Mutational analysis of a minibinder designed against Peptococcus thioredoxin 1

The target was thioredoxin 1 from Peptococcus: MMNISEMDQALFDERIQNNKETCIIVFTKESCNVCRKLEPIVDKLAAEYTAENKPVQFYHMDVLQPDARKIFKSWKLVGVPQTVFIREGEYVDALPGALNEAILRKEIDALINPKESFVDRLKGLFK

The starting minibinder had the sequence: EEERLSEDEIRIAKEDLRSYYRGDGDEYDVEFLLDEDDEFFPYILVVYRRRRRDDDEEEELFAIQAESAEELLEAFRAFLRR

In silico complex, binder last:
Amino acid sequence: MMNISEMDQALFDERIQNNKETCIIVFTKESCNVCRKLEPIVDKLAAEYTAENKPVQFYHMDVLQPDARKIFKSWKLVGVPQTVFIREGEYVDALPGALNEAILRKEIDALINPKESFVDRLKGLFK
Amino acid sequence: EEERLSEDEIRIAKEDLRSYYRGDGDEYDVEFLLDEDDEFFPYILVVYRRRRRDDDEEEELFAIQAESAEELLEAFRAFLRR
Repeated sequence: MMNISEMDQALFDERIQNNKETCIIVFTKESCNVCRKLEPIVDKLAAEYTAENKPVQFYHMDVLQPDARKIFKSWKLVGVPQTVFIREGEYVDALPGALNEAILRKEIDALINPKESFVDRLKGLFK
Repeated sequence: EEERLSEDEIRIAKEDLRSYYRGDGDEYDVEFLLDEDDEFFPYILVVYRRRRRDDDEEEELFAIQAESAEELLEAFRAFLRR
């Protein structure tokens, strides 16, 4: 992914735990056919949100790396890919699987602006 | 013995999916697949939407790979709850 930074344990500790970032962490693995469907979508959104100076960062973790797998299991995630939402250093939620762009955009907007986006998020999930 | 979804579990998943999207006029289905080449996440689930009376075009709404059939069902149920 061209517009998304790789995150190891050290970067996770710095950006999430110490700096309390608001961000997206995408968990995938190499040779994952379903992951290949999600990756271009998230990469496009990362480029777009960065260009618009939105207050959100995008990271990737390889679920087969030991540190990433430990974090993955600590959040009780099952299956790949996963899109994890962190607000001010705190785990908020995760969207499992390869989803369409509209759903991802709605959830990222909810992360940035929780009051309005919470209502929209509920309506989107029940469609 | 391999972990496999039963015919009843597959039927229930299809019924849950249809019930969740009831009233929007489109047809929804789910497939359960096995990727024998994926050593770690061989169990695949794909959710489709087909436009009724429009054309035969399918749209993948959701797909995920899991380590087991049970984890696949957990991911599916999480998808529906969102």

Every structure and binding outcome described here came from prediction, and none from experiment.

The first mutant combined Tyr20Met and Glu67Trp. In the starting binder, Tyr20 in the first helix lay against target Phe126, and the loop residue Glu67 formed a salt bridge with target Arg69. Predicted binding was far weaker, and the starting design remained the parent. The mutant could not be placed reliably on the target. Loss of the aromatic contact, loss of the charge pair or the bulk of tryptophan could each have contributed.

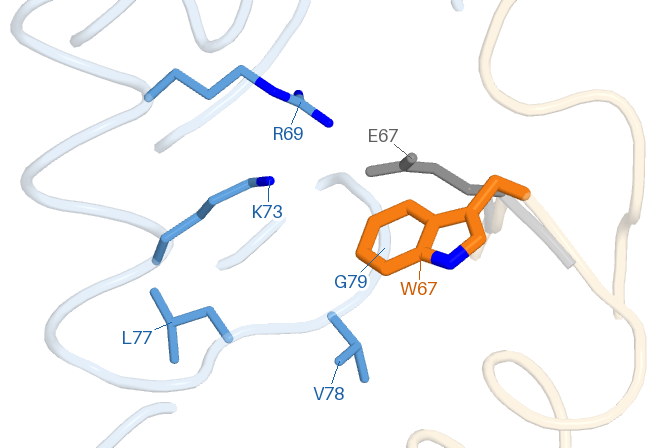
Glu67Trp near target Arg69, Lys73 and Val78, with the old side chain in gray, the new one in orange and target residues in blue. Throughout, dashed lines are the polar contacts of just the one model drawn; only those that persist from model to model count as bonds in the text.

Ile64His was paired with Glu67Gln. Ile64, on the binder's third strand, packed against target Gly79, Val80, Pro96 and Gly97, while Glu67 paired with Arg69. The combination was computed to be unfavorable. His64 kept the same neighbors and added hydrogen bonds to the backbone of target Val78, Val80 and Gly97, but Gln67 had no persistent partner. The new bonds apparently did not make up for burying a polar ring, losing the salt bridge, or both.

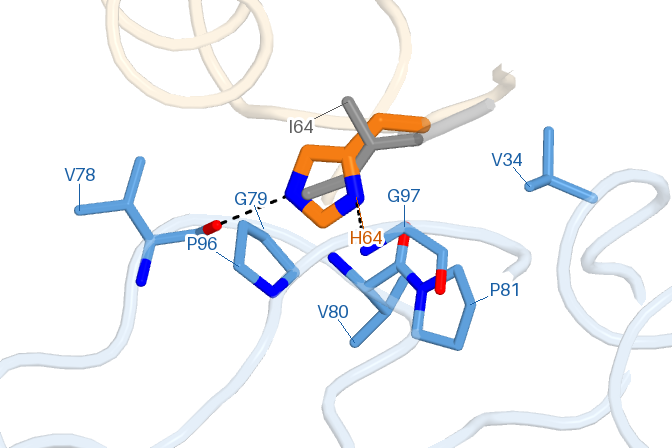
Ile64His among target Val78, Gly79, Val80, Pro96 and Gly97.

Phe41Gln altered a binder loop residue whose ring rested against target Lys29, Val63, Gly79 and Val80. This mutation was predicted to diminish binding sharply, and no dependable binding mode emerged. A flexible amide is probably a poor substitute for a phenyl ring against the two valines and the aliphatic stem of the lysine.

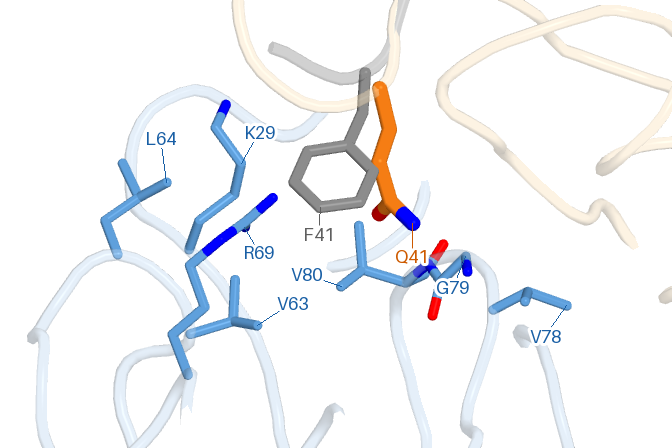
Phe41Gln laid onto the parent's pose, near target Lys29, Val63, Gly79 and Val80.

Phe41Arg put a long, charged side chain in place of the same ring. Predicted binding was again much weaker, and the binder's position was uncertain. Arginine would bring a positive charge into a largely nonpolar site next to target Lys29, which may have compounded the loss of aromatic packing.

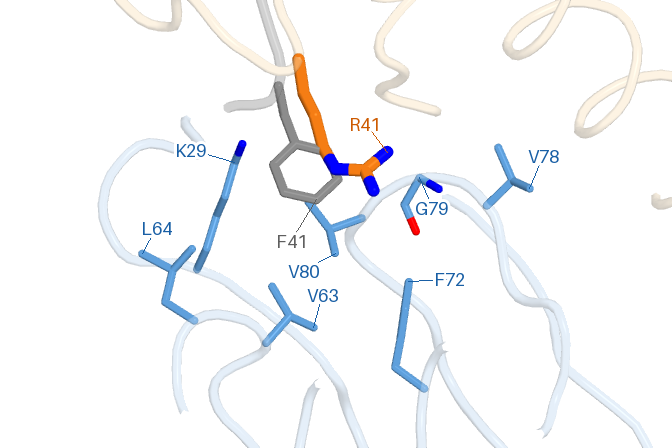
Phe41Arg near target Lys29, Val63, Phe72 and Val80.

Gln65Glu and Glu74Arg were introduced together. Binder Gln65, on the third strand, packed against target Cys32 and Val34, hydrogen-bonded to the backbone of Asn33 and Val34, and made a main-chain hydrogen bond with Val80. Glu74, in the binder's second helix, only grazed target Val78. The pair was computed to be highly unfavorable and gave no trustworthy complex. Charging the closely packed side chain at position 65 was a plausible cause, although the charge reversal at 74 could not be excluded.

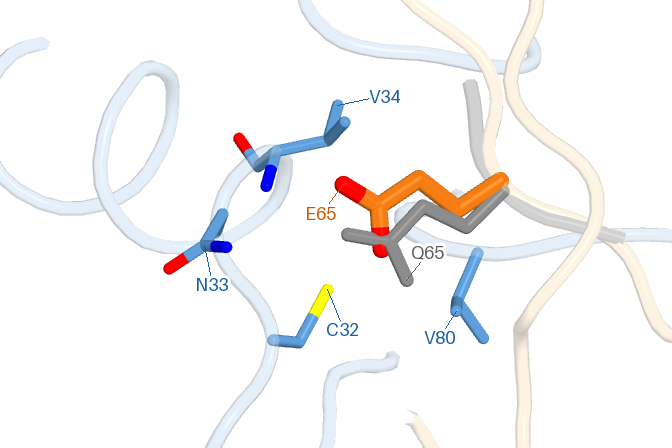
Gln65Glu superimposed on the parent's pose, beside target Cys32, Asn33, Val34 and Val80.

Phe79Gln changed a residue in the binder's second helix that had no consistent contact with the target. Predicted binding was weaker. Gln79 reached target Pro96, and binder Glu74 and Ala75 settled against Val78, but binder Phe62 lost its packing on Gly97 and Leu99, and Ile64 lost Gly79. These indirect changes suggested that a hydrophobic residue at 79 helped to hold the third strand in position.

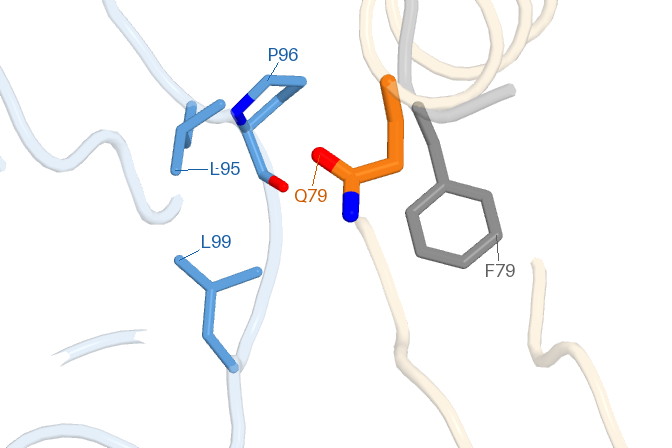
Phe79Gln beside target Leu95, Pro96 and Leu99.

Another mutant carried Tyr21Phe and Phe41Trp. Binder Tyr21, in the first helix, made no lasting target contact, whereas Phe41 occupied the site formed by target Lys29, Val63, Gly79 and Val80. Together the mutations were predicted to diminish binding greatly, leaving the arrangement of the complex unresolved. The indole may have been too large for the site, but an effect of Tyr21Phe on the binder's own fold was also possible.

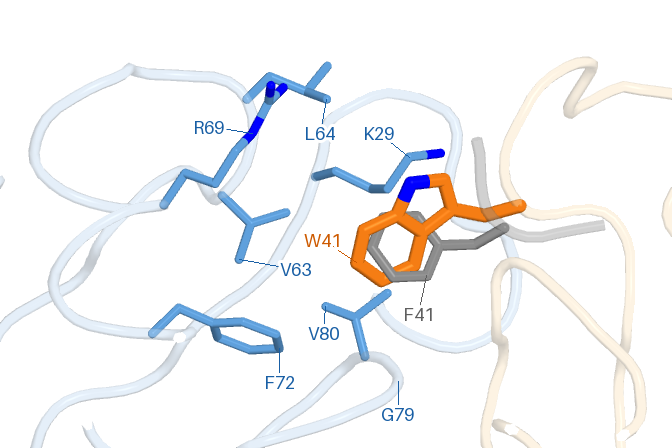
Phe41Trp near target Lys29, Val63, Leu64 and Val80.

Phe62Trp enlarged a third-strand residue that lay on target Pro96, Gly97 and Leu99. The mutation was predicted to boost binding, and this mutant became the parent. Trp62 still packed on Pro96 and Gly97, though not Leu99, and formed a hydrogen bond to the Pro96 backbone. Binder Glu74 also came to rest on target Val78. Tryptophan probably suited this surface because it offered a flat ring together with an NH able to reach a backbone carbonyl.

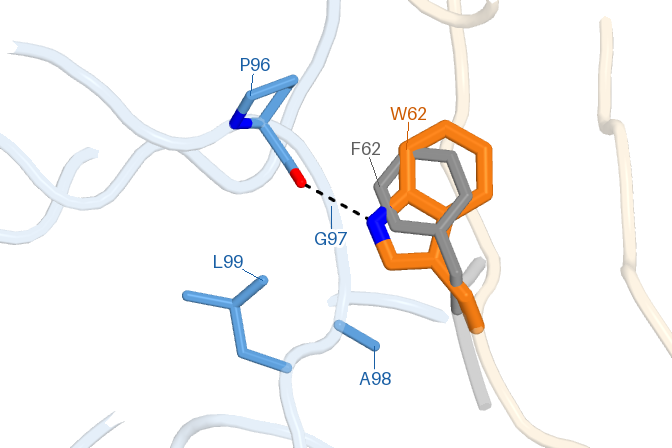
Phe62Trp against target Pro96, Gly97, Ala98 and Leu99.

In the new parent, Phe40Asp replaced a loop aromatic that touched target Leu64. Predicted binding was essentially unchanged, and the mutation was not kept. Asp40 contacted both Leu64 and Lys29, and binder Gln65 gained packing on target Cys32. Unlike its neighbor Phe41, this ring seemed dispensable, perhaps because an acid was acceptable near the target lysine.

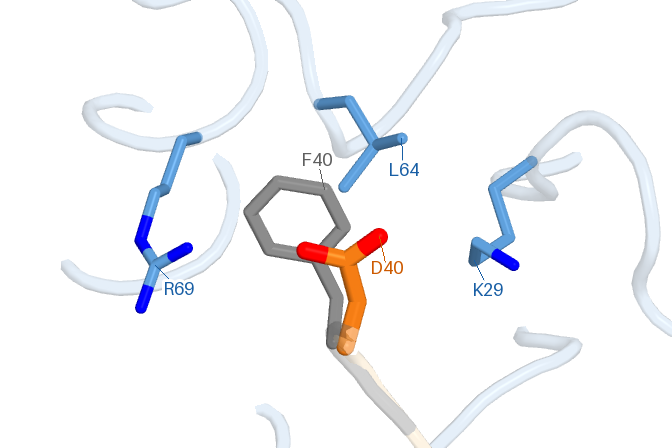
Phe40Asp near target Lys29, Leu64 and Arg69.

Glu60Phe removed a third-strand acid that packed against target Lys37 and formed a salt bridge with it. The exchange was computed to be about neutral, so the parent stood. Phe60 lay on Lys37 and Ala98, and elsewhere binder Trp62, Ile64 and Gln65 picked up target Leu99, Val80 and Cys32, respectively. The added packing may have roughly offset the lost charge pair.

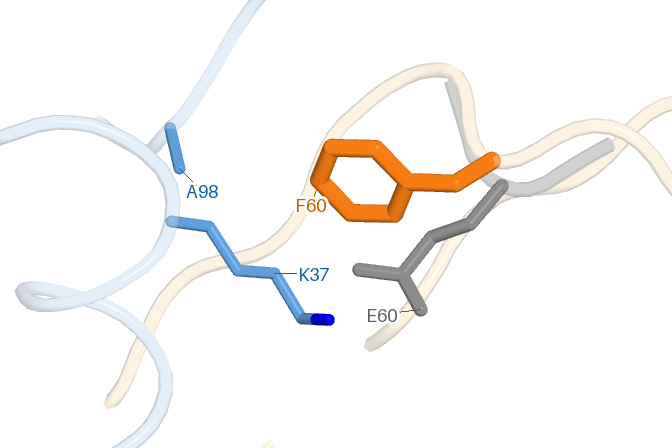
Glu60Phe beside target Lys37 and Ala98.

Phe41Asn placed a short amide where the binder's ring had met target Lys29, Val63, Gly79 and Val80. Binding was predicted to be weaker. Asn41 hydrogen-bonded to Lys29 and still touched Val80, and binder Gln65 gained Cys32, but the contacts with Val63 and Gly79 disappeared. In keeping with the earlier polar substitutions, a hydrogen bond seemed unable to compensate for leaving this nonpolar site partly uncovered.

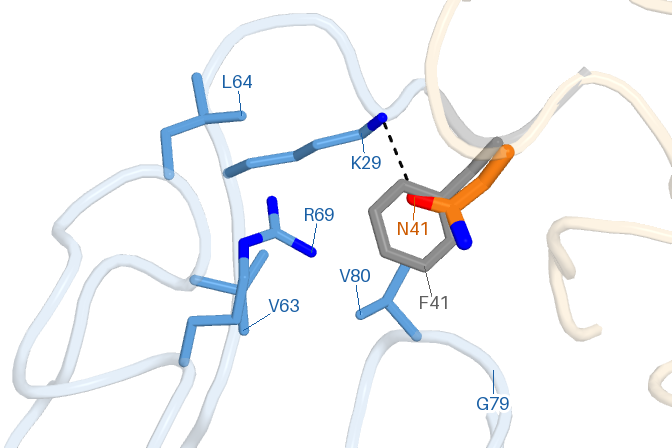
Phe41Asn near target Lys29, Val63, Gly79 and Val80.

Phe79Met changed the helical residue that, in this parent, just brushed target Pro96. It made little difference to predicted binding and was not carried forward. Met79 packed against target Pro96 and Leu122. Since methionine was tolerated where glutamine had not been, hydrophobicity appeared to matter more here than aromaticity.

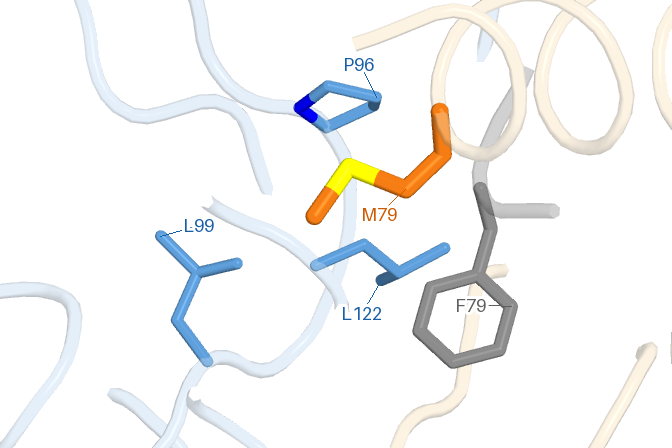
Phe79Met with target Pro96, Leu99 and Leu122.

Ala63Gly was combined with Arg82His. Binder Ala63, on the third strand, touched target Val34 and shared a main-chain hydrogen bond with Ala98, and the C-terminal Arg82 lay against target Leu95. Predicted binding was stronger, and both mutations passed into the parent. Gly63 kept the Ala98 bond without touching Val34, and His82 stayed on Leu95. Binder Ile64, Gln65 and Ala75 gained packing on target Val80, Cys32 and Pro96, respectively, while Glu60 lost packing on Lys37 and Gln65 lost its bonds to the Asn33 and Val34 backbone. Removing the methyl group may have let the strand settle differently, but neither mutation was examined alone.

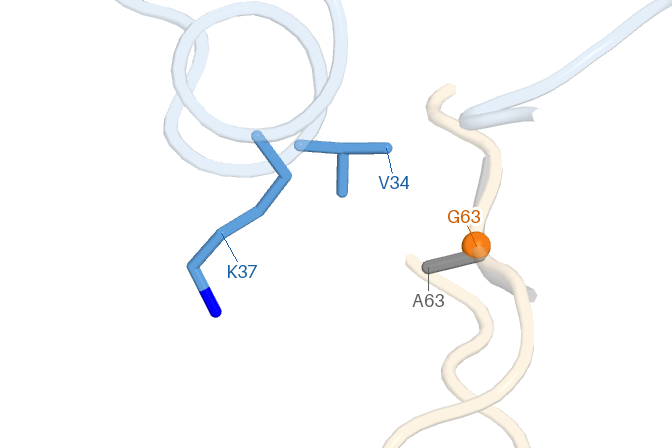
Ala63Gly near target Val34 and Lys37.

Arg22Gly removed the side chain of a binder loop residue that had no regular partner on the target. It was computed to be favorable and was retained in the parent. Gly22 made no stable target contact either, so the contacts did not explain the gain. Glycine may simply have eased the conformation of the loop.

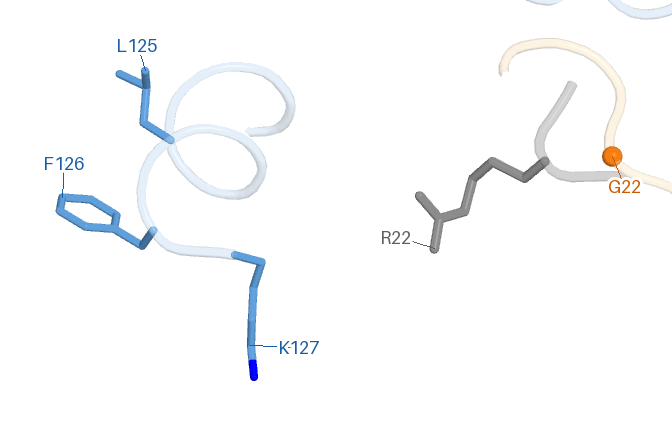
Arg22Gly with target Leu125, Phe126 and Lys127.

Gln65Ile and Phe79Tyr were then made together. In this parent, binder Gln65 packed on target Cys32 and bonded to Val80 through its main chain, and Phe79 now lay against target Pro96, Leu99 and Ile103. The pair was predicted to diminish binding. Ile65 preserved the main-chain bond and packed on Lys29, Cys32 and Val80, and binder Trp62 gained Ala98. Tyr79, however, made only marginal contact with Pro96, and binder Ala75 lost that residue. A hydroxyl unwelcome in the nonpolar patch would agree with the other results at 79, although Ile65 may have shared responsibility.

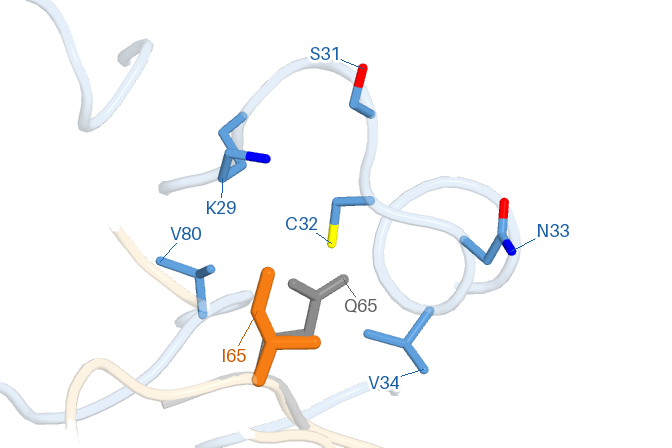
Gln65Ile near target Lys29, Cys32, Val34 and Val80.

Ile64Ser was paired with Glu67His. Binder Ile64 packed against target Gly79, Val80, Pro96 and Gly97, and Glu67 in this parent formed its salt bridge with target Lys73. Predicted binding was weaker, and the parent was kept. Ser64 hydrogen-bonded to the Val80 backbone but gave up the isoleucine's packing, while His67 found no steady partner. As with Ile64His and Glu67Gln, a polar residue at 64 coincided with loss of the acid at 67, so their costs could not be separated.

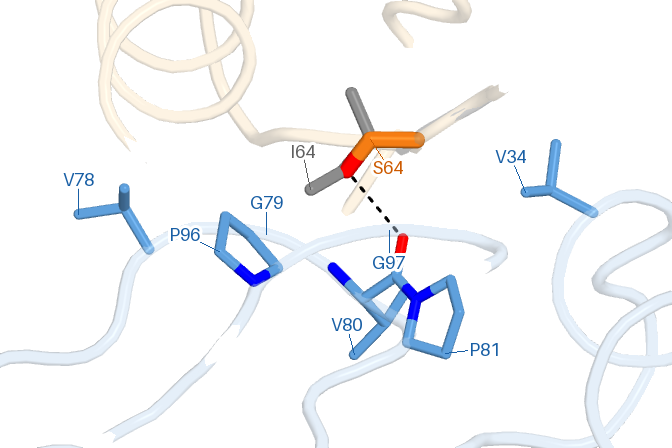
Ile64Ser among target Gly79, Val80, Pro96 and Gly97.

The best design overall carried Arg22Gly, Phe62Trp, Ala63Gly and Arg82His. Its predicted binding was far stronger than that of the starting design, and its interface was modelled with confidence.

Its sequence was: EEERLSEDEIRIAKEDLRSYYGGDGDEYDVEFLLDEDDEFFPYILVVYRRRRRDDDEEEELWGIQAESAEELLEAFRAFLRH

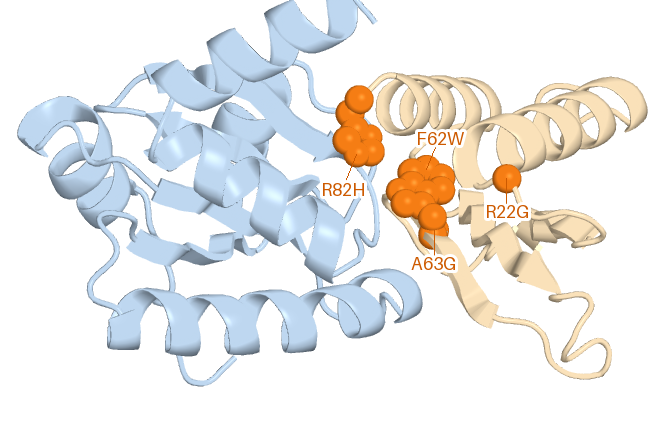
The final complex, with the target in pale blue, the binder in pale orange and side chains that differ from the start as orange spheres.

Taken together, the predictions favored a binder whose third strand made main-chain hydrogen bonds to the target, from Gly63 to Ala98 and from Gln65 to Val80, with hydrophobic side chains covering the surrounding surface. The clearest preferences were for phenylalanine at binder position 41, against target Lys29, Val63, Gly79 and Val80, and for tryptophan at 62, packing on target Pro96 and Gly97 while bonding to the Pro96 backbone. Position 79, facing target Pro96, Leu99 and Ile103, suited a nonpolar residue such as phenylalanine or methionine. Evidence from double mutants, which was less certain, supported Ile64 between target Val80 and Pro96, a neutral Gln65 beside Cys32, an acid at 67 near Arg69 or Lys73, and Gly63 together with His82.

Binder positions 40 and 60 accepted either an acid or an aromatic ring, and glycine was favored at 22 without any direct contact. The predictions argued against polar or charged residues at 41, glutamine at 79 and, more tentatively, tryptophan at 41, tyrosine at 79, polar residues at 64 and glutamate or isoleucine at 65. A new hydrogen bond accompanied stronger predicted binding when a large hydrophobic side chain was retained, as with Trp62, but not when that side chain was traded for a polar one.